# Refining a minibinder against a Halorubellus enzyme

The starting design is a 94-residue, three-helix minibinder that sits against nucleoside triphosphate pyrophosphohydrolase from Halorubellus, mainly through its first two helices.

Starting design: SDEDEEIFRSFIFLYSSAEKAAIRLMEFRAKAASDSSDPEKKKKEELRLMKKLERRFSRLRNLVERYRSQLSEEAFDRYEDFEAIYNRLKASAQ

Target: MTDDDTQNSDTAGRSAASDTADEYVGAYDKLVRDDVPAVVRADGNRPVTRRVDGGEYERYLAAKLVEEAREYADAVETEGSGANDGSDSDESDDVLDELADVHAVLDAIVDESAFSQDDVDAREREKATDRGRFVDGVVLERIDAGE

Here is the predicted structure of the unmutated complex.
């Protein structure tokens, strides 16, 4: 009924499940570090890969950032769970690994963009001047109307 | 359905998460073969990476076992192929 009639700006819903599931041929595809295919072959498996560039590469970088952010969040949740399933494992190393991956993807994103790292840093300082940084642990639970 | 789409998205995420852990373990083993560093540190790191893979694979397996009838043939075939890789990686650690 209204699936396509809204101002094609159904920003919340137009990338809807249909586009994600059917049109996204690479639903199982993921950007990987350059040497991963060689690693997979060395382990006795057959990697199936293709190369991307330009706008497609930028989309995969964006998807990879989301992936690595979720990996980091999962690592933090696992560390904080207090699970004693083999207390010899270094849970903090898992968090560090995911932080390193987030960092690497952010570097690749900046390298592919029209911006330098200095541009990004300058904009961050501007935002910090305007609203502060993330250091005081302020969690906004809600905004009540009125004074 | 919306429920089927959420199950599929969860499957993709867990599959990718376990796959990343498997690749990391493969990479570690490949480099450790030519690395002369402390054998005890290498053994400890390998165990850490294997435990991470086991945790992630268990989450994927749990989703597959719970929602098997709602997963496509392709999703389940990919899961079985990955399970074979996982079992080999686990057996090599033993």
């Amino acid at each position: 009924m209204t699936d396509d009639d809204t101002q094609n700006s159904d920003t919340a819903g137009r990338s809807a499940a249909s586009d994600t599931a059917d049109e996204y041929v690479g639903a199982y595809d993921k950007l990987v570090r350059d040497d991963v295919p060689a690693v997979v072959r060395a382990d006795g498996n057959r990697p199936v890969t293709r190369r991307v560039d330009g706008g497609e590469y930028e989309r995969y970088l964006a998807a990879k950032l989301v992936e690595e952010a979720r990996e980091y969040a999962d690592a933090v949740e696992t560390e904080g769970s207090g699970a004693n399933d083999g207390s010899d494992s270094d849970e903090s190393d898992d968090v560090l690994d995911e932080l390193a991956d987030v960092h690497a993807v952010l570097d690749a994103i900046v390298d592919e963009s029209a911006f330098s790292q200095d541009d990004v840093d300058a904009r961050e300082r501007e935002k910090a001047t305007d609203r502060g940084r993330f250091v005081d642990g302020v969690v906004l639970e809600r905004i009540d109307a009125g004074e | 359905s919306d429920e089927d789409e959420e199950i599929f998205r969860s499957f993709i995420f867990l599959y990718s998460s376990a796959e990343k852990a498997a690749i990391r373990l493969m990479e570690f083993r490949a480099k450790a073969a030519s690395d002369s560093s402390d054998p005890e540190k290498k053994k400890k790191e390998e165990l850490r990476l294997m435990k991470k893979l086991e945790r992630r694979f268990s989450r994927l397996r749990n989703l597959v076992e719970r929602y098997r009838s709602q997963l496509s043939e392709e999703a389940f075939d990919r899961y079985e192929d990955f399970e074979a890789i996982y079992n080999r990686l686990k057996a090599s650690a033993q």

Binder helix 1 runs from target Y28 and K30 to target V36, V39 and V40, with its own K20 among acidic side chains. Helix 2 presents basic residues to an acidic surface that includes target D94, D97 and E98. Helix 3 reaches target Y28, D43 and N45.

Every structure, gain, loss and tie here is computed rather than measured. Each variant changes the incumbent, the best binder so far.

## Variant 1

Do E to W at position 45 and R to A at position 78 favour binding? They strongly disfavour it, the prediction says.

Binder W45 removes a negative charge near target D93 and D97 but only grazes the former. Binder A78 loses arginine's packing against target Y28, and binder R48 trades its salt bridge with target D97 for one with D90. Either change could be responsible.

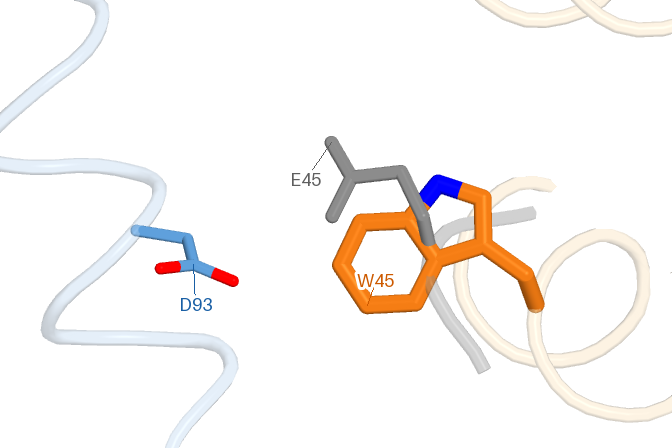
E to W at position 45 beside target D93, with the old side chain gray, the new orange and the target blue. Dashes in these pictures mark polar contacts in a single prediction; the discussion ignores those that don't recur across predictions.

## Variant 2

How should I to V at position 12 and F to Y at position 13 compare with the incumbent? Predicted binding improves, and both changes carry forward.

Binder V12 still rests against target Y28, and binder Y13 against target R70. Tyrosine's hydroxyl may suit these polar surroundings, but the contacts show no clear cause.

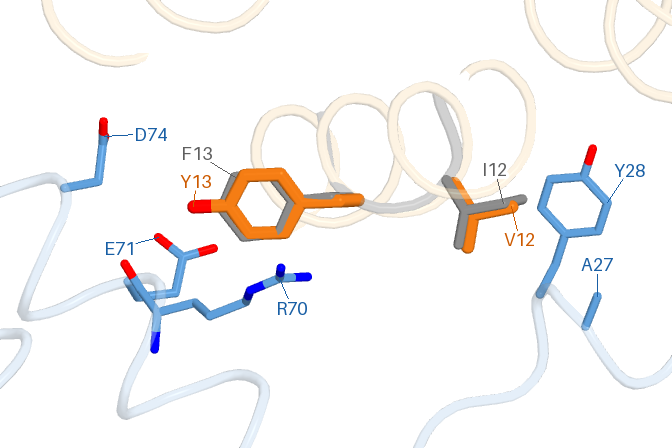
I to V at position 12 and F to Y at position 13, near target Y28 and R70.

## Variant 3

What follows from R to F at position 48 and R to K at position 55? Modelled binding is impaired, so the incumbent stays.

Binder F48 still packs against the acidic surface but cannot replace arginine's salt bridges to target D94 and D97. The shorter K55 also loses target D94. Lost charge pairing is the likely cost.

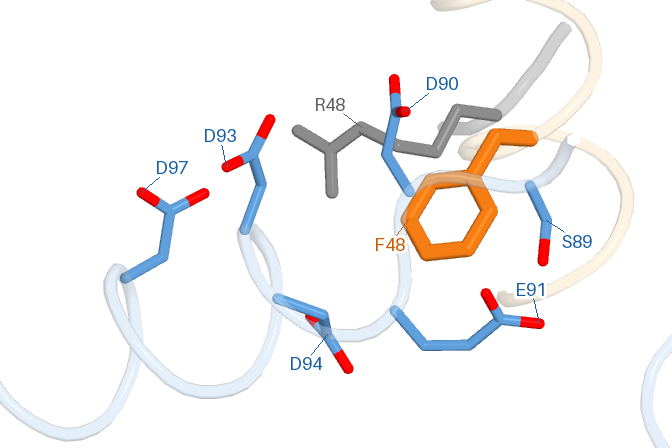
R to F at position 48, near target D90, D94 and D97.

## Variant 4

Should we expect improvement from F to H at position 8, S to N at position 16 and E to Q at position 73? No, expect a decline.

Binder H8 only brushes target A27 and Y28, where phenylalanine packs. Binder N16 keeps target K30 but loses serine's hydrogen bond to target E67, a plausible cost. Position 73 has no lasting contact either way.

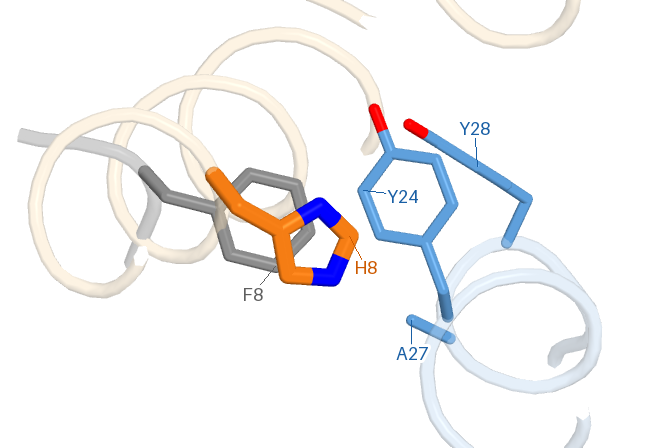
F to H at position 8, near target Y24, A27 and Y28.

## Variant 5

Does binding drop with S to N at position 16, K to R at position 52 and R to K at position 88? No, it is predicted to hold about steady, and the incumbent stays.

Binder N16 again loses target E67, and binder K88 gives up arginine's bonds to target D43 and N45. Binder R52 pairs with target D94 and D97 instead of E98, while binder Y13 gains a hydrogen bond to target D74. Gains and losses may cancel.

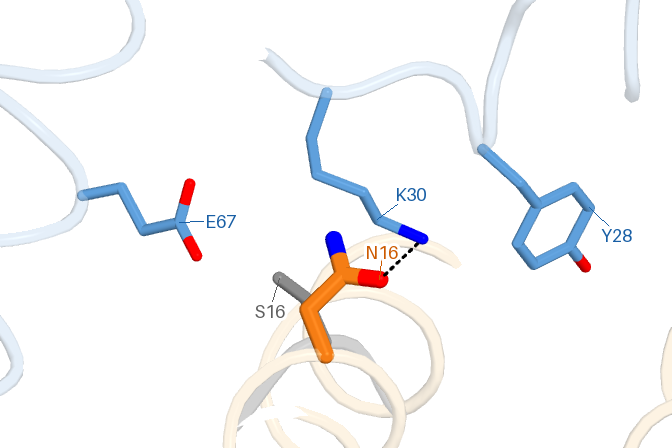
S to N at position 16, near target K30 and E67.

## Variant 6

Do E to Q at position 19 and K to I at position 20 help or hinder binding? They hinder it in the prediction.

Binder Q19 reduces a salt bridge with target K30 to a hydrogen bond. Binder I20 puts hydrocarbon where lysine pairs with target E68, E98 and D101, probably a poor match. The binder also shifts position.

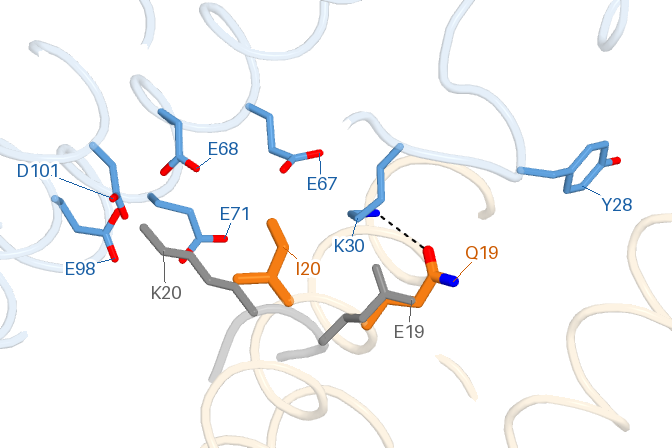
K to I at position 20 and E to Q at position 19, near target K30, E68, E98 and D101.

## Variant 7

Against the incumbent, how do S to E at position 10, K to R at position 52 and S to D at position 72 fare? Expected binding improves, making this the new incumbent.

Binder E10 forms a salt bridge with target R70, where serine has no steady partner. Binder R52 again pairs with target D94 and D97, and binder Y13 again bonds to target D74. Binder D72, in a loop, just brushes target Y28. Better charge matching probably helps, though no change is isolated.

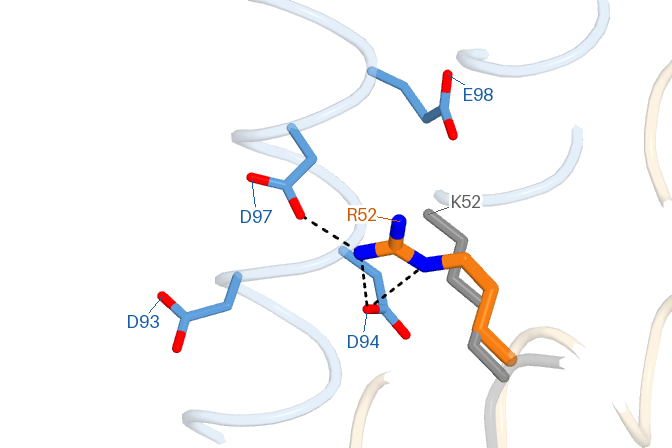
K to R at position 52, near target D94, D97 and E98.

## Variant 8

What is the effect of Y to H at position 15 and E to A at position 27? Computed binding improves, and both changes are kept.

Binder H15 gives up tyrosine's packing against target Y28, while binder A27 keeps contact with target V39. Alanine may suit that nonpolar neighbour, and it removes negative charge facing an acidic target, but no new contact explains the gain.

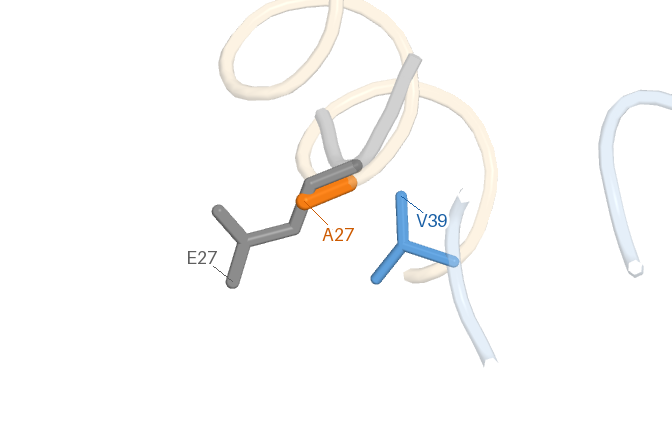
E to A at position 27, beside target V39.

## Variant 9

Would S to N at position 16, K to R at position 51 and R to K at position 88 improve the binder? No, weaker binding is expected.

Binder N16 loses the hydrogen bonds to target K30 and E67. Binder R51 and K88 lose salt bridges to target D90 and D43, respectively. Preserving charge, it seems, need not preserve the geometry for pairing.

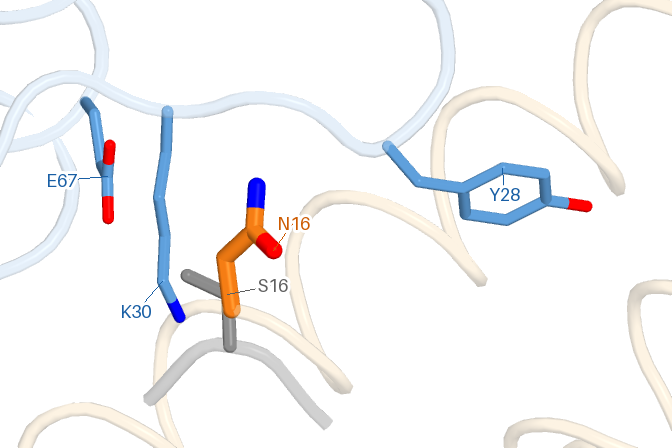
S to N at position 16, with target Y28, K30 and E67.

## Variant 10

Does binding fall with V to A at position 12 and R to A at position 78? Yes, it falls in the prediction.

Both alanines lose contact with target Y28, and a new backbone hydrogen bond between binder A75 and that residue apparently cannot compensate. Variant 1 also removes binder R78 and declines, but neither tests it alone.

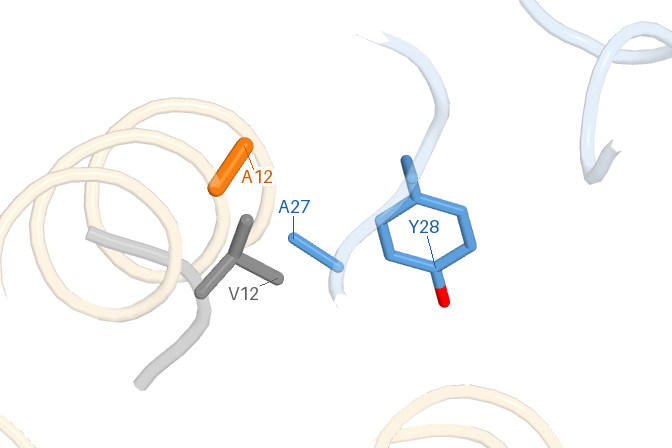
V to A at position 12, near target A27 and Y28.

## Variant 11

Is binding favoured by K to S at position 20, M to F at position 26 and R to L at position 48? No, it is predicted to be far weaker.

Binder S20 hydrogen-bonds to target K30 but abandons the salt bridges to target E68, E71, E98 and D101. Binder L48 loses those to target D94 and D97. Removing both charges probably outweighs binder F26's added packing against target V40.

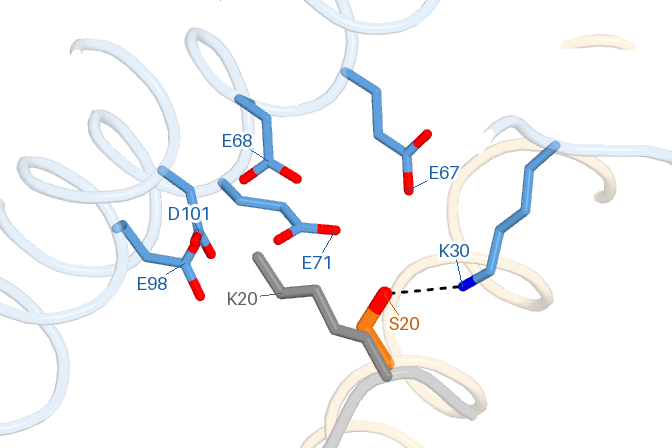
K to S at position 20, near target K30, E68, E71, E98 and D101.

## Variant 12

Where do F to G at position 8 and D to Q at position 72 leave binding? The prediction is comparable to the incumbent, which stays.

Binder G8 loses the ring's packing against target A27 and Y28, and binder Q72 loses a faint contact with the latter. These contacts appear dispensable.

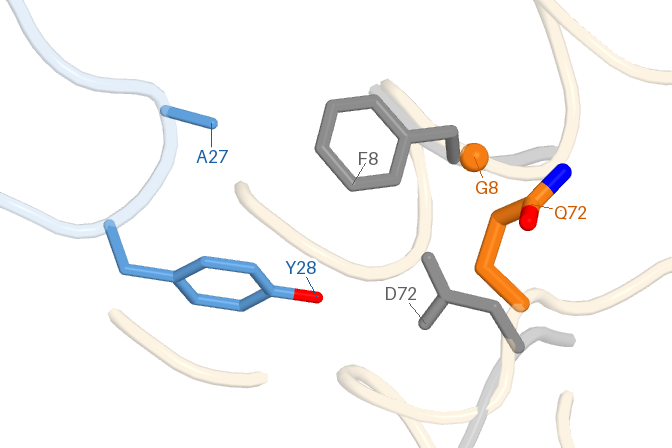
F to G at position 8 and D to Q at position 72, near target A27 and Y28.

## Variant 13

How does binding respond to F to L at position 8, E to R at position 10 and S to N at position 17? It is impaired in the model.

Binder R10 loses the salt bridge to target R70, binder L8 only skims target Y28, and binder N17 gains a hydrogen bond to target E71. Binder S16 also loses its bond to target E67. Since variant 12 tolerates glycine at position 8, the polar losses seem likelier causes.

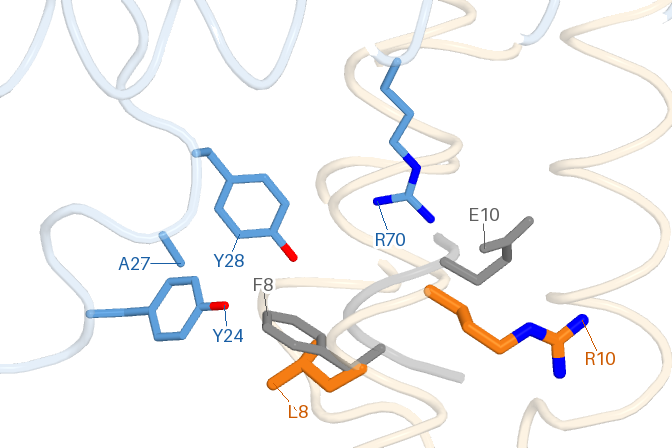
F to L at position 8 and E to R at position 10, near target Y28 and R70.

## Variant 14

Can we expect a gain from I to N at position 23, R to E at position 56 and E to D at position 74? No, expect little difference, so the incumbent stands.

Binder N23 loosens the packing against target V36 and V40, as binder D74 does against target Y28. Binder E56 loses salt bridges to target E71 and E98, and binder R52 loses its own. New bonds from binder S17 and R24 to those same glutamates may compensate.

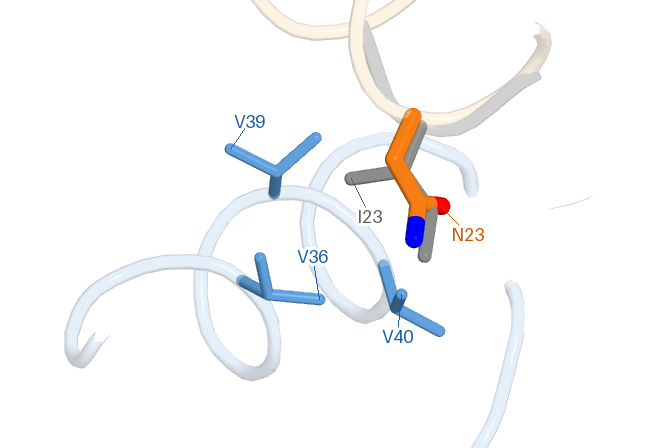
I to N at position 23, near target V36, V39 and V40.

## Variant 15

Does binding weaken with K to Y at position 20 and R to Y at position 52? Yes, predicted binding drops.

Salt bridges give way to hydrogen bonds, from binder Y20 to target D101 and from binder Y52 to target E71 and E98. Neutral hydroxyls probably serve these clustered acids less well than positive charges do.

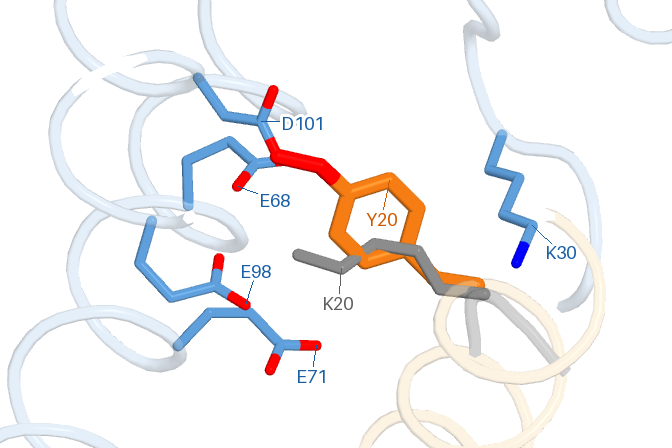
K to Y at position 20, near target E68, E71, E98 and D101.

## Variant 16

Do A to M at position 75 and I to N at position 85 work for binding or against it? Against it, by the computed estimate.

Binder M75, like alanine, only grazes target Y28, and position 85 moves its faint contact from target N45 to D43. Binder I23 loses target V40, but these small differences do not clearly explain the decline.

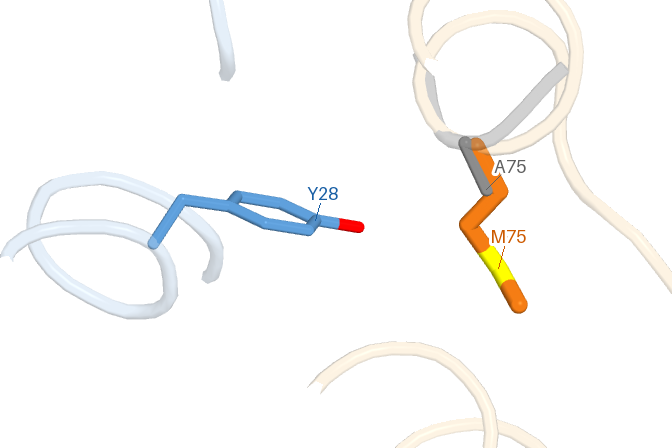
A to M at position 75 near target Y28, with the old binder laid onto the new pose.

## What this target wants

The best design is variant 8, which includes the changes from variants 2 and 7 and is predicted to bind far better than the start.

Final design: SDEDEEIFREFVYLHSSAEKAAIRLMAFRAKAASDSSDPEKKKKEELRLMKRLERRFSRLRNLVERYRSQLDEEAFDRYEDFEAIYNRLKASAQ

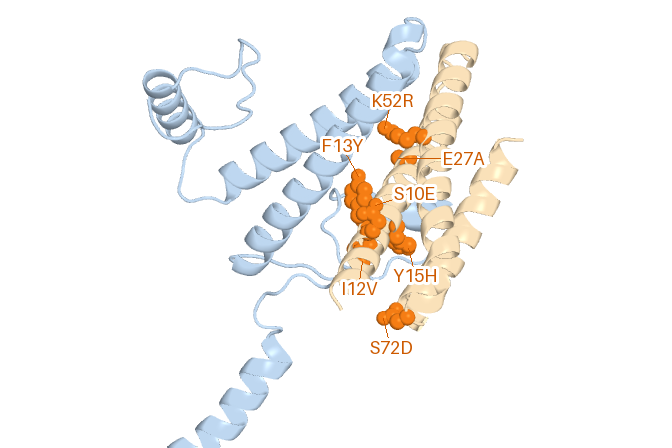
The final complex, with the target pale blue, the binder pale orange and side chains that differ from the start as orange spheres.

The predictions favour positive charge facing the target's acids: lysine at binder position 20 for target E68, E71, E98 and D101, and arginines at binder positions 48 and 52 for target D94 and D97. Around these, they favour binder E10 opposite target R70, binder Y13 reaching target D74, a small hydrogen-bonding serine at position 16 for target K30 and E67, and binder R88 beside target D43.

The preferred packing keeps binder V12 and R78 against target Y28, with nonpolar residues at positions 23, 26 and 27 along the target's valines. Binder positions 8, 23 and 56 appear tolerant.

Because changes always come in groups, each assignment is an inference. The clearest things to avoid, by these predictions, are neutral replacements for binder K20 or R48 and trimming binder positions 12 and 78 to alanine.